Replacements in a minibinder against a YopX domain protein

The starting design was a 66-residue minibinder with two helices and three strands, and the model could not place it with confidence anywhere on its target, a YopX protein domain-containing protein.

Target sequence: MIPKFRYWSNALQKVADVIAINFIKNEVTILPESTGYIVPLNEEYLMQSTGLFDKNGTEIFEGDIIKMRFPMDRRFIGRFKVIKDPVSPRIGLLDESLTTEVYDLYNYMPDYYEVAGNVFEEVVG

Starting design: MVKFKKVKDFLEFLKGQNFKLIAAKTFEEAKEIVKRLVNDDIEAMIVIDKENNTYYVAFRRKEDEQ

This is the structural model for those sequences.
Amino acid sequence: MIPKFRYWSNALQKVADVIAINFIKNEVTILPESTGYIVPLNEEYLMQSTGLFDKNGTEIFEGDIIKMRFPMDRRFIGRFKVIKDPVSPRIGLLDESLTTEVYDLYNYMPDYYEVAGNVFEEVVG
Amino acid sequence: MVKFKKVKDFLEFLKGQNFKLIAAKTFEEAKEIVKRLVNDDIEAMIVIDKENNTYYVAFRRKEDEQ
């Protein structure tokens, strides 16, 4: 699977597809809708695809919010963020003040999770 | 200000800016090509064409910037 990227445009307040990365000039080219922009690269805003898809076939990116449901306990619904990790698609609690424990999405079947949003676009709540 | 609607349009823009393109099958291959090409006189970037599952290394001599 070809790695893909998304980028948070602070100016547009929008997550956009990335179509080019210039690591030398430290620039990224984004395509938020029908108009492309070249902006300075802030690596905190760069979100790489995990290569994984949720139960609905939605591709999962770093910064996505994942709703977890375990088959053995249908009352358990947890919301987690996909953490930037160059090696493995890991998730952690949205509020890290409770714990910094992380979990590996490879340990769960896709039926257990779905994309519910993104940390940049979500209002606190 | 650069305005374009598709990756193809961006690639044509780069060609008009004296960039040459090298296709790569993977992002890792594209990164290796950049590493081999870049020096004090050459700039490069990686273009991601997700619709065609292809990467391009766009490069040019820095003095060719218009």

All structures and binding effects described here were computed, and none was measured. Every replacement was made in the binder, on the best design so far, called the incumbent. Residues of the other chain are marked as the target's.

The first mutant combined F10->M in the first helix, E43->M in the second strand and T54->I in the third. With the binder unplaced, none of the old residues had a dependable partner. Against the starting design, it was predicted to bind worse. Its position was just as uncertain, so contacts could not explain the decline, and the starting design stayed.

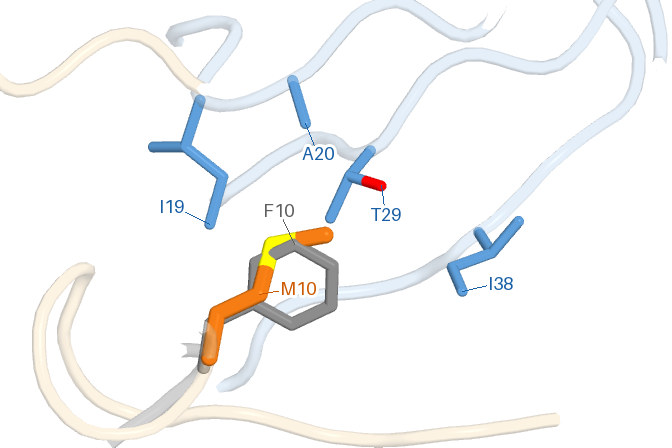
F10->M near target I19, A20, T29 and I38, with the old side chain gray, the new one orange and the target's residues blue. Throughout, dashed lines are the polar contacts of just the one model drawn; some don't hold up in repeat predictions, and the text doesn't count them.

K6->S shortened a lysine in the N-terminal loop that likewise had no assignable contact. This mutant was predicted to bind more avidly and became the incumbent. The binder now took up a definite position, with S6 grazing target L31. So light a touch hardly explained the gain; removing a long, charged side chain may have let the surrounding surface settle.

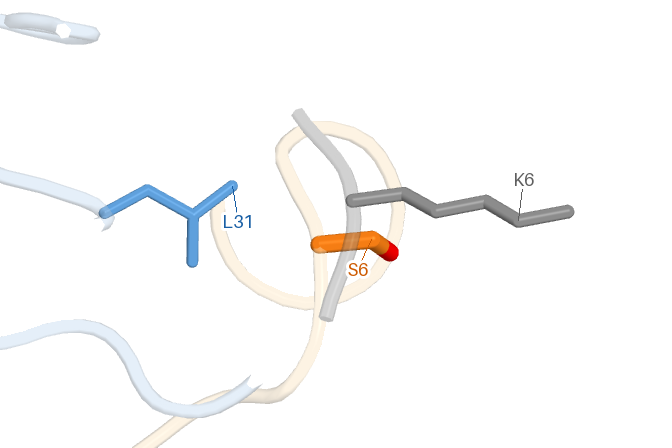
K6->S beside target L31.

Next came K3->R and M45->L. K3 lay against target T35, and M45, in the second strand, against target N22. Here the pair raised predicted binding, and both were carried forward. Each new residue kept its predecessor's partner. Leucine is less flexible than methionine and may have fitted more economically, but its share could not be separated from the arginine's.

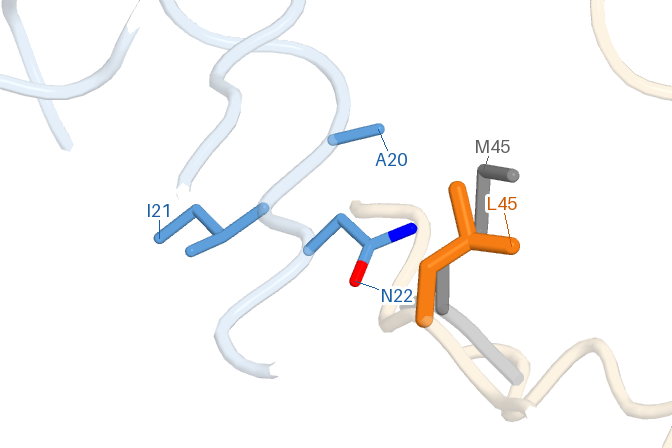
M45->L with target A20, I21 and N22.

F27->Y, E43->P and I46->M followed. F27, in the second helix, rested on target F5, I21 and F23, and E43 formed a salt bridge with target K25. I46 touched target F23 and hydrogen-bonded to target I21, backbone to backbone. The mutant was dropped, with far weaker predicted binding. It no longer had a reliable placement. A hydroxyl in a nonpolar patch, a lost salt bridge and a proline disturbing the strand were all plausible causes.

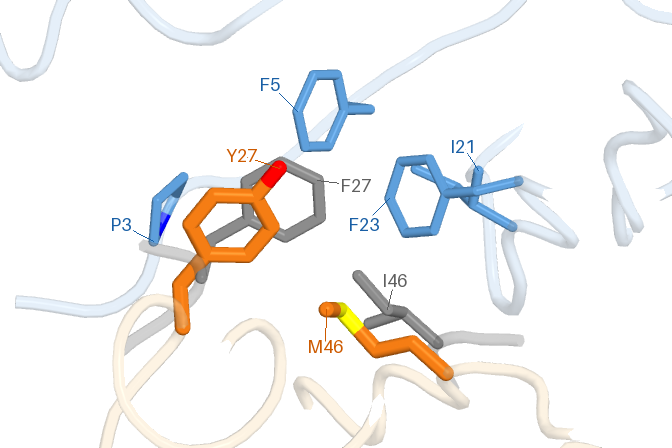
I46->M and F27->Y with target P3, F5, I21 and F23.

R3->L and I46->Y were tried together, changing the residue on target T35 and the one on target I21 and F23. Binding held steady in the model, and the incumbent stayed. L3 reached target Y37 as well as T35, while Y46 kept the backbone bond and the packing. Binder F10 gained target I38 and binder I48 gained target I21, but binder F27 lost target F23. These shifts may have cancelled out.

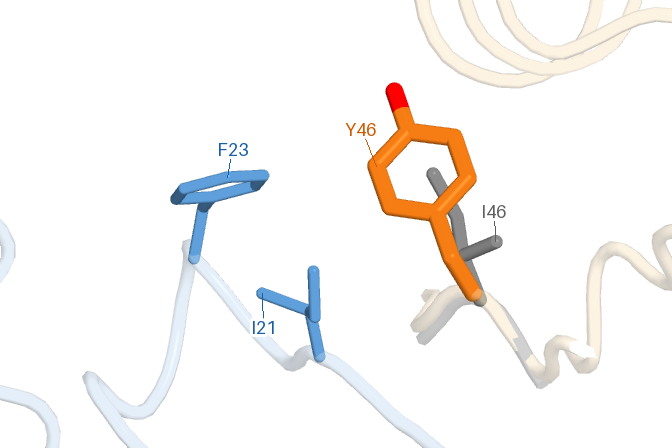
I46->Y with target I21 and F23.

A44->M enlarged a strand residue that only brushed target N22 and I24, and E65->R reversed a tail charge paired with target K25. The computed comparison with the incumbent came out worse, and neither was kept. The binder's placement became uncertain again. Methionine may have crowded the strand, or arginine may have repelled the lysine.

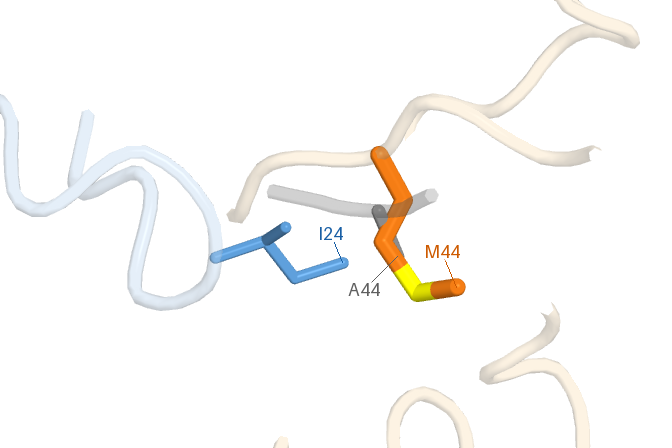
A44->M next to target I24.

V2->P altered an N-terminal residue that sat against target I38. This mutant was predicted to bind more avidly than the incumbent and replaced it. P2 only skimmed target G36 and I38, and binder M1 left target Y37, so the contacts did not account for the gain. Proline restricts the backbone and perhaps steadied the loop.

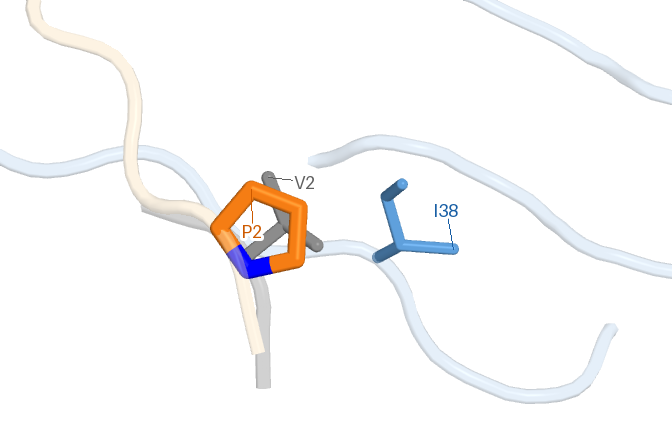
V2->P next to target I38.

F27->T was made alone, at the ring covering target F5, I21 and F23. Here the replacement sharply lowered predicted binding and was discarded. T27 made only faint contact with target F5 and Q48. A small polar side chain apparently could not cover this hydrophobic patch. The earlier tyrosine mutant had also fared badly, though with other changes, so ring size alone might not suffice.

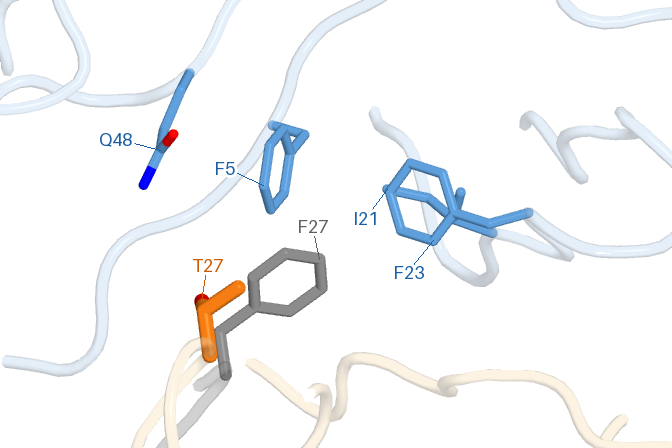
F27->T with target F5, I21, F23 and Q48.

V38->E put a charge on a loop residue lying against target I24, while L45->M restored methionine beside target N22. The mutant was rejected, as its modelled binding was much poorer. E38 scarcely reached target I24, although binder V34 now met it, and M45 still touched target N22. Binder F4 lost target I38, and binder R60 was no longer near the like charge of target K25. A carboxylate facing isoleucine was a likely liability, but it was not tested alone.

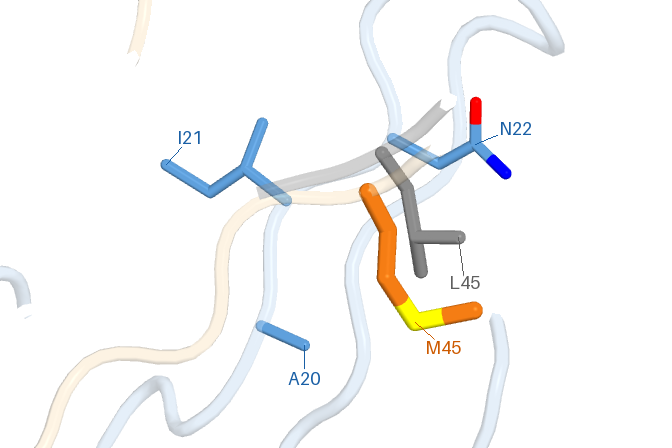
L45->M with target A20, I21 and N22.

D41->E and K50->T were tried in two loops. D41 had no lasting target contact, whereas K50 lay against target K4 and formed a salt bridge with target D17. Predicted binding rose, and both were kept. E41 stayed out of contact, and T50 retained target K4 without the salt bridge. Binder I48 gained target A20, and binder N53 now touched target M1 and hydrogen-bonded to its backbone. Removing a positive charge beside target K4 may have let this end sit closer.

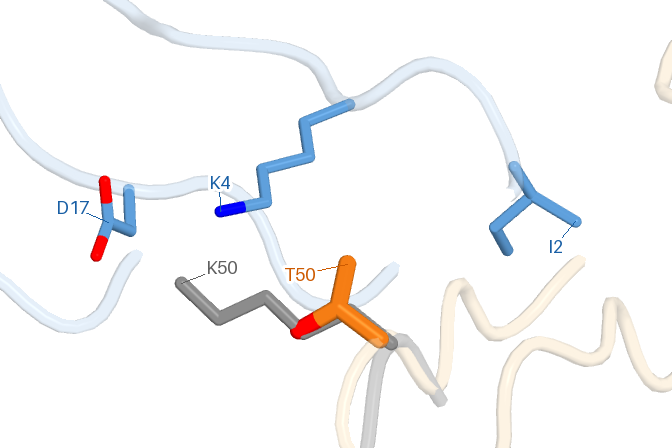
K50->T with target I2, K4 and D17.

L21->I changed a first-strand residue with no steady contact across the interface. Relative to the incumbent, the prediction was worse, so leucine stayed. The isoleucine made no steady contact either, yet binder I48 lost its packing on target I19 and A20, and binder N53 its bond to target M1. The altered branching probably acted indirectly, through the binder's own fold.

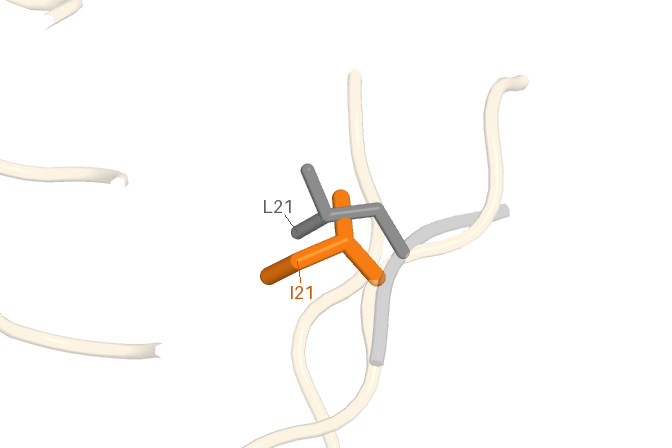
L21->I, with no target residue near enough to draw.

N53->D modified a third-strand residue that touched target M1 and hydrogen-bonded to the backbone of target M1 and I2. The mutant was expected to bind about as well as the incumbent and was not adopted. D53 preserved those interactions and also leaned on target I2. Both side chains can accept hydrogen bonds from backbone amides, which may explain the tie.

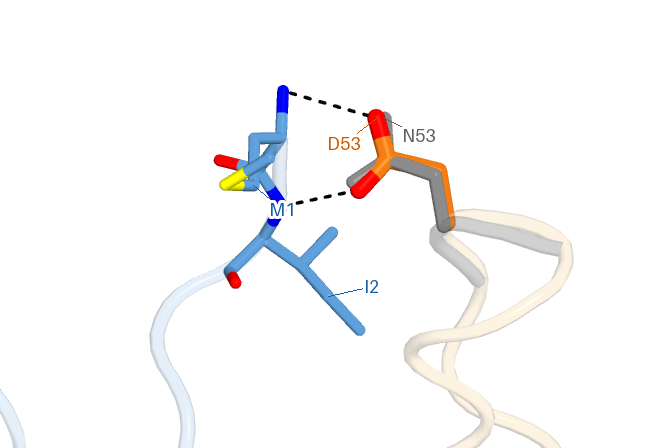
N53->D with target M1 and I2.

N53->D was then combined with I33->L and T54->Q. N53 still held target M1 and I2, T54 just reached target I2, and I33, in the second helix, had no steady partner. Here the combination raised predicted binding, and all three were carried forward. D53 touched target M1 and kept only the bond to target I2, while L33 and Q54 contributed no new contacts. Binder V34 came onto target I24. Since aspartate alone had been neutral, the gain probably needed at least one of the other replacements, perhaps through a shift of the helix.

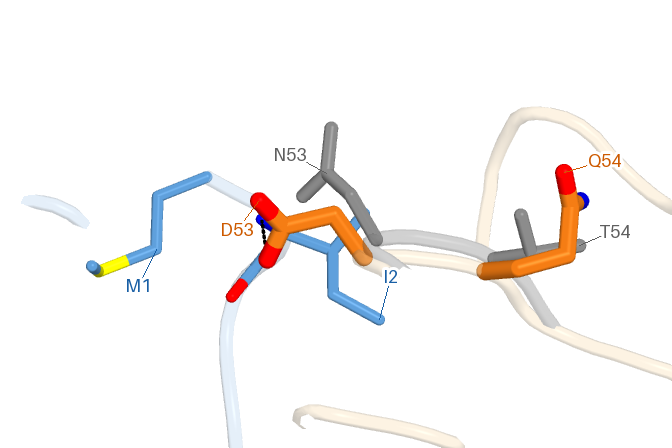
N53->D and T54->Q with target M1 and I2.

K20->R, E63->S and E65->A changed a first-strand residue and two tail residues, none in steady contact with the target at this stage. The mutant brought no predicted gain or loss and was set aside. The new residues also stayed clear, although binder D53 added packing on target I2. The earlier salt bridge from binder E65 had already lapsed, so there was apparently little to lose.

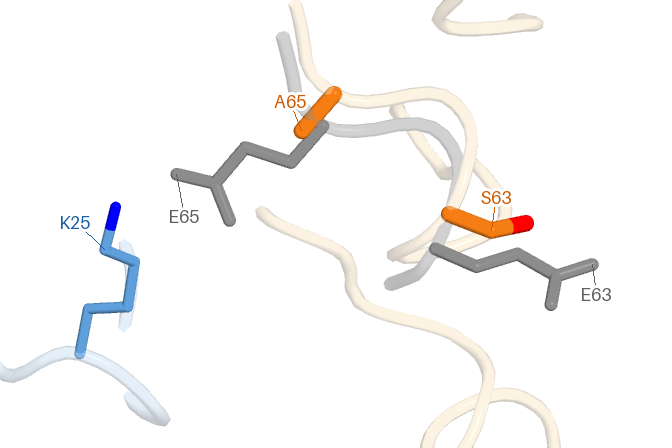
E65->A and E63->S near target K25.

V34->F and L45->Q were tried where the helix valine met target I24 and the strand leucine met target N22. Modelled binding dropped, and the incumbent stood. F34 reached target F23 as well as I24, but binder K31 lost target F23. Q45 stayed on target N22 without gaining a hydrogen bond. The ring may have displaced a neighbor, or the polar glutamine may have fitted less well.

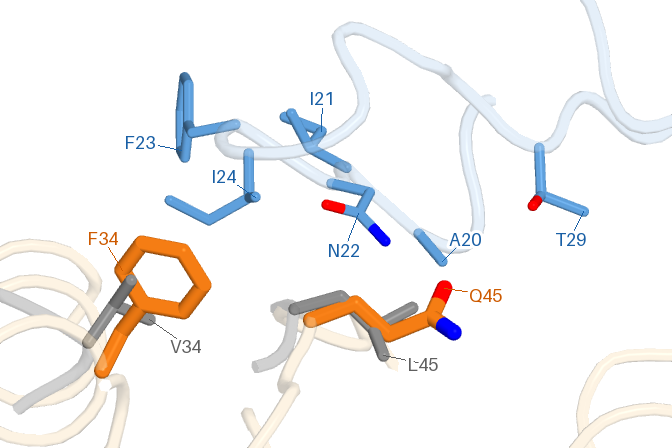
L45->Q and V34->F with target A20, I21, N22, F23, I24 and T29.

I48->F and D53->V came next. I48 nestled among target F5, I19, A20 and I21 and paired with the backbone of target I19, while D53 touched target M1 and hydrogen-bonded to target I2. The computed result was far worse than the incumbent, and both were discarded. F48 kept its partners and added target V18, but V53 merely rested on target I2. Along the second helix, binder F27 lost target I21, binder K31 lost target F23 and binder V34 lost target I24. The larger ring may have levered the helix away, with the missing hydrogen bond possibly adding to the cost.

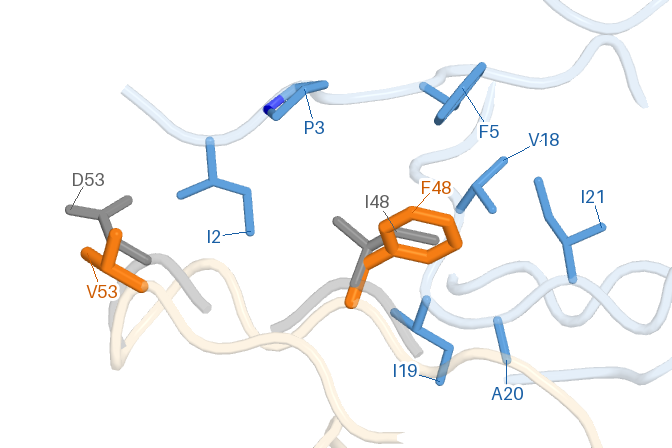
I48->F and D53->V with target I2, P3, F5, V18, I19, A20 and I21.

A44->P, L45->V and I46->R rewrote a stretch of the second strand. A44 had brushed target N22 and I24, L45 lay on target N22, and I46 touched target F23 and paired with target I21. This mutant was expected to bind far less avidly and was not kept. P44 settled on target I24, V45 and R46 retained the old contacts, and binder E43 gained a hydrogen bond to target N22. However, binder F27 lost target I21 and F23, and binder K31 lost target F23. Arginine's charge or proline's backbone constraint may have disrupted the hydrophobic cluster.

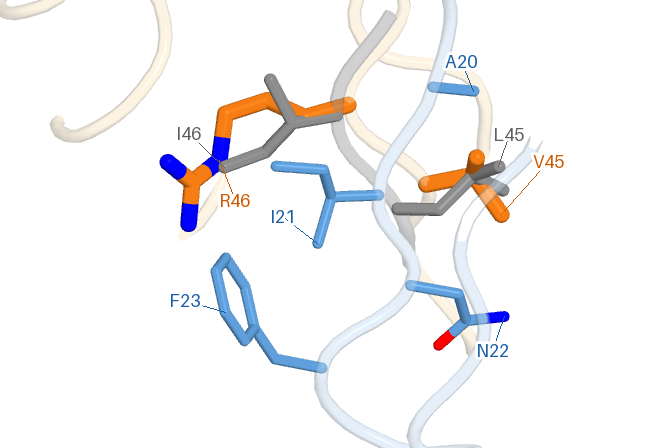
I46->R and L45->V with target A20, I21, N22 and F23.

R3->Y, F10->Q and Y55->F touched separate parts of the interface. R3 lay on target T35, and F10 on target I19, A20 and T29. Y55 packed against target I2 and hydrogen-bonded to the backbone of target P3. Here the replacements lowered predicted binding, and none was retained. Y3 kept target T35, Q10 held only target I19, now with a hydrogen bond to its backbone, and F55 touched target I2 and P3 without the bond. Binder P2 gained packing on target I38, but binder F4 lost it on target G36 and I38, and binder I48 on target A20. The new polar contact apparently did not repay the lost packing and hydroxyl.

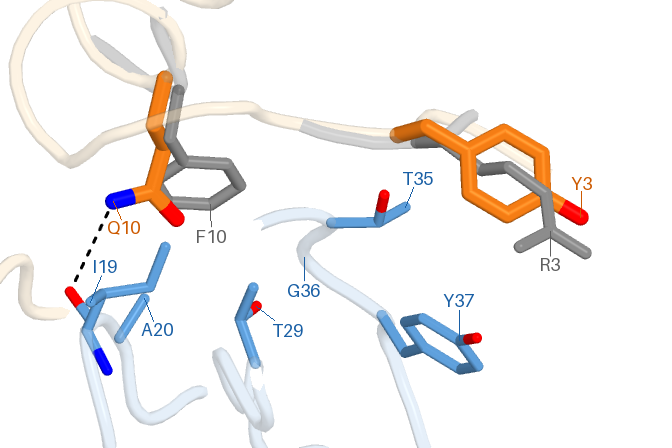
F10->Q and R3->Y with target I19, A20, T29, T35, G36 and Y37.

The best design overall was therefore the mutant that introduced L33, D53 and Q54, which also carried P2, R3, S6, E41, L45 and T50. It was predicted to bind far better than the starting design, with a confidently placed interface.

Final design: MPRFKSVKDFLEFLKGQNFKLIAAKTFEEAKELVKRLVNDEIEALIVIDTENDQYYVAFRRKEDEQ

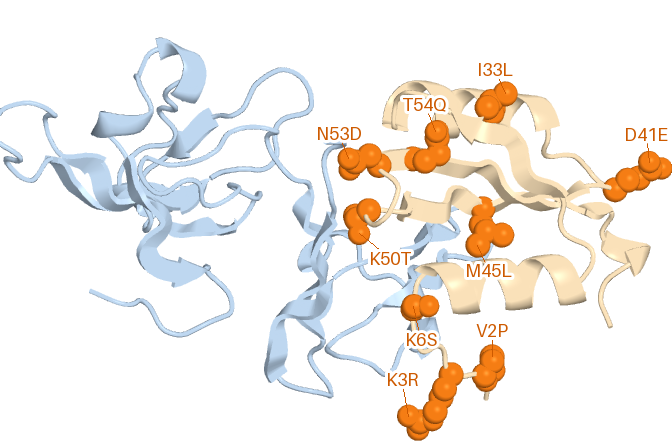
The final complex, with the target pale blue, the binder pale orange and the side chains that differ from the start shown as orange spheres.

The predictions favored a binder that paired a strand with target I19 and I21, through the backbone of binder I48 and I46, and surrounded that pairing with hydrophobic side chains. The clearest preference was for phenylalanine over a small polar residue at binder position 27, covering target F5, I21 and F23. The favored design also placed binder I48 against target F5 and I19 to I21, L45 on target N22, and compact valines at 34 and 38 on target I24. Binder F10 covered target I19, A20 and T29, and binder F4 lay on target T29, G36 and I38, with a backbone bond to G36.

At the edges, the models favored a hydrogen-bond acceptor at binder position 53, asparagine or aspartate, for the backbone of target I2. They also retained the binder Y55 hydroxyl for target P3 and the acidic binder E43 for target K25. Serine at binder position 6, proline at 2 and leucine at 21 each outperformed the alternative tested, despite little or no contact.

Changes to avoid, by these predictions, included polar or charged residues facing the hydrophobic patches, proline in the pairing strand and extra bulk at binder positions 34 and 48, although most of that evidence came from combined replacements. Added contacts did not deliver better predicted binding when the second helix lost its hold around target F23.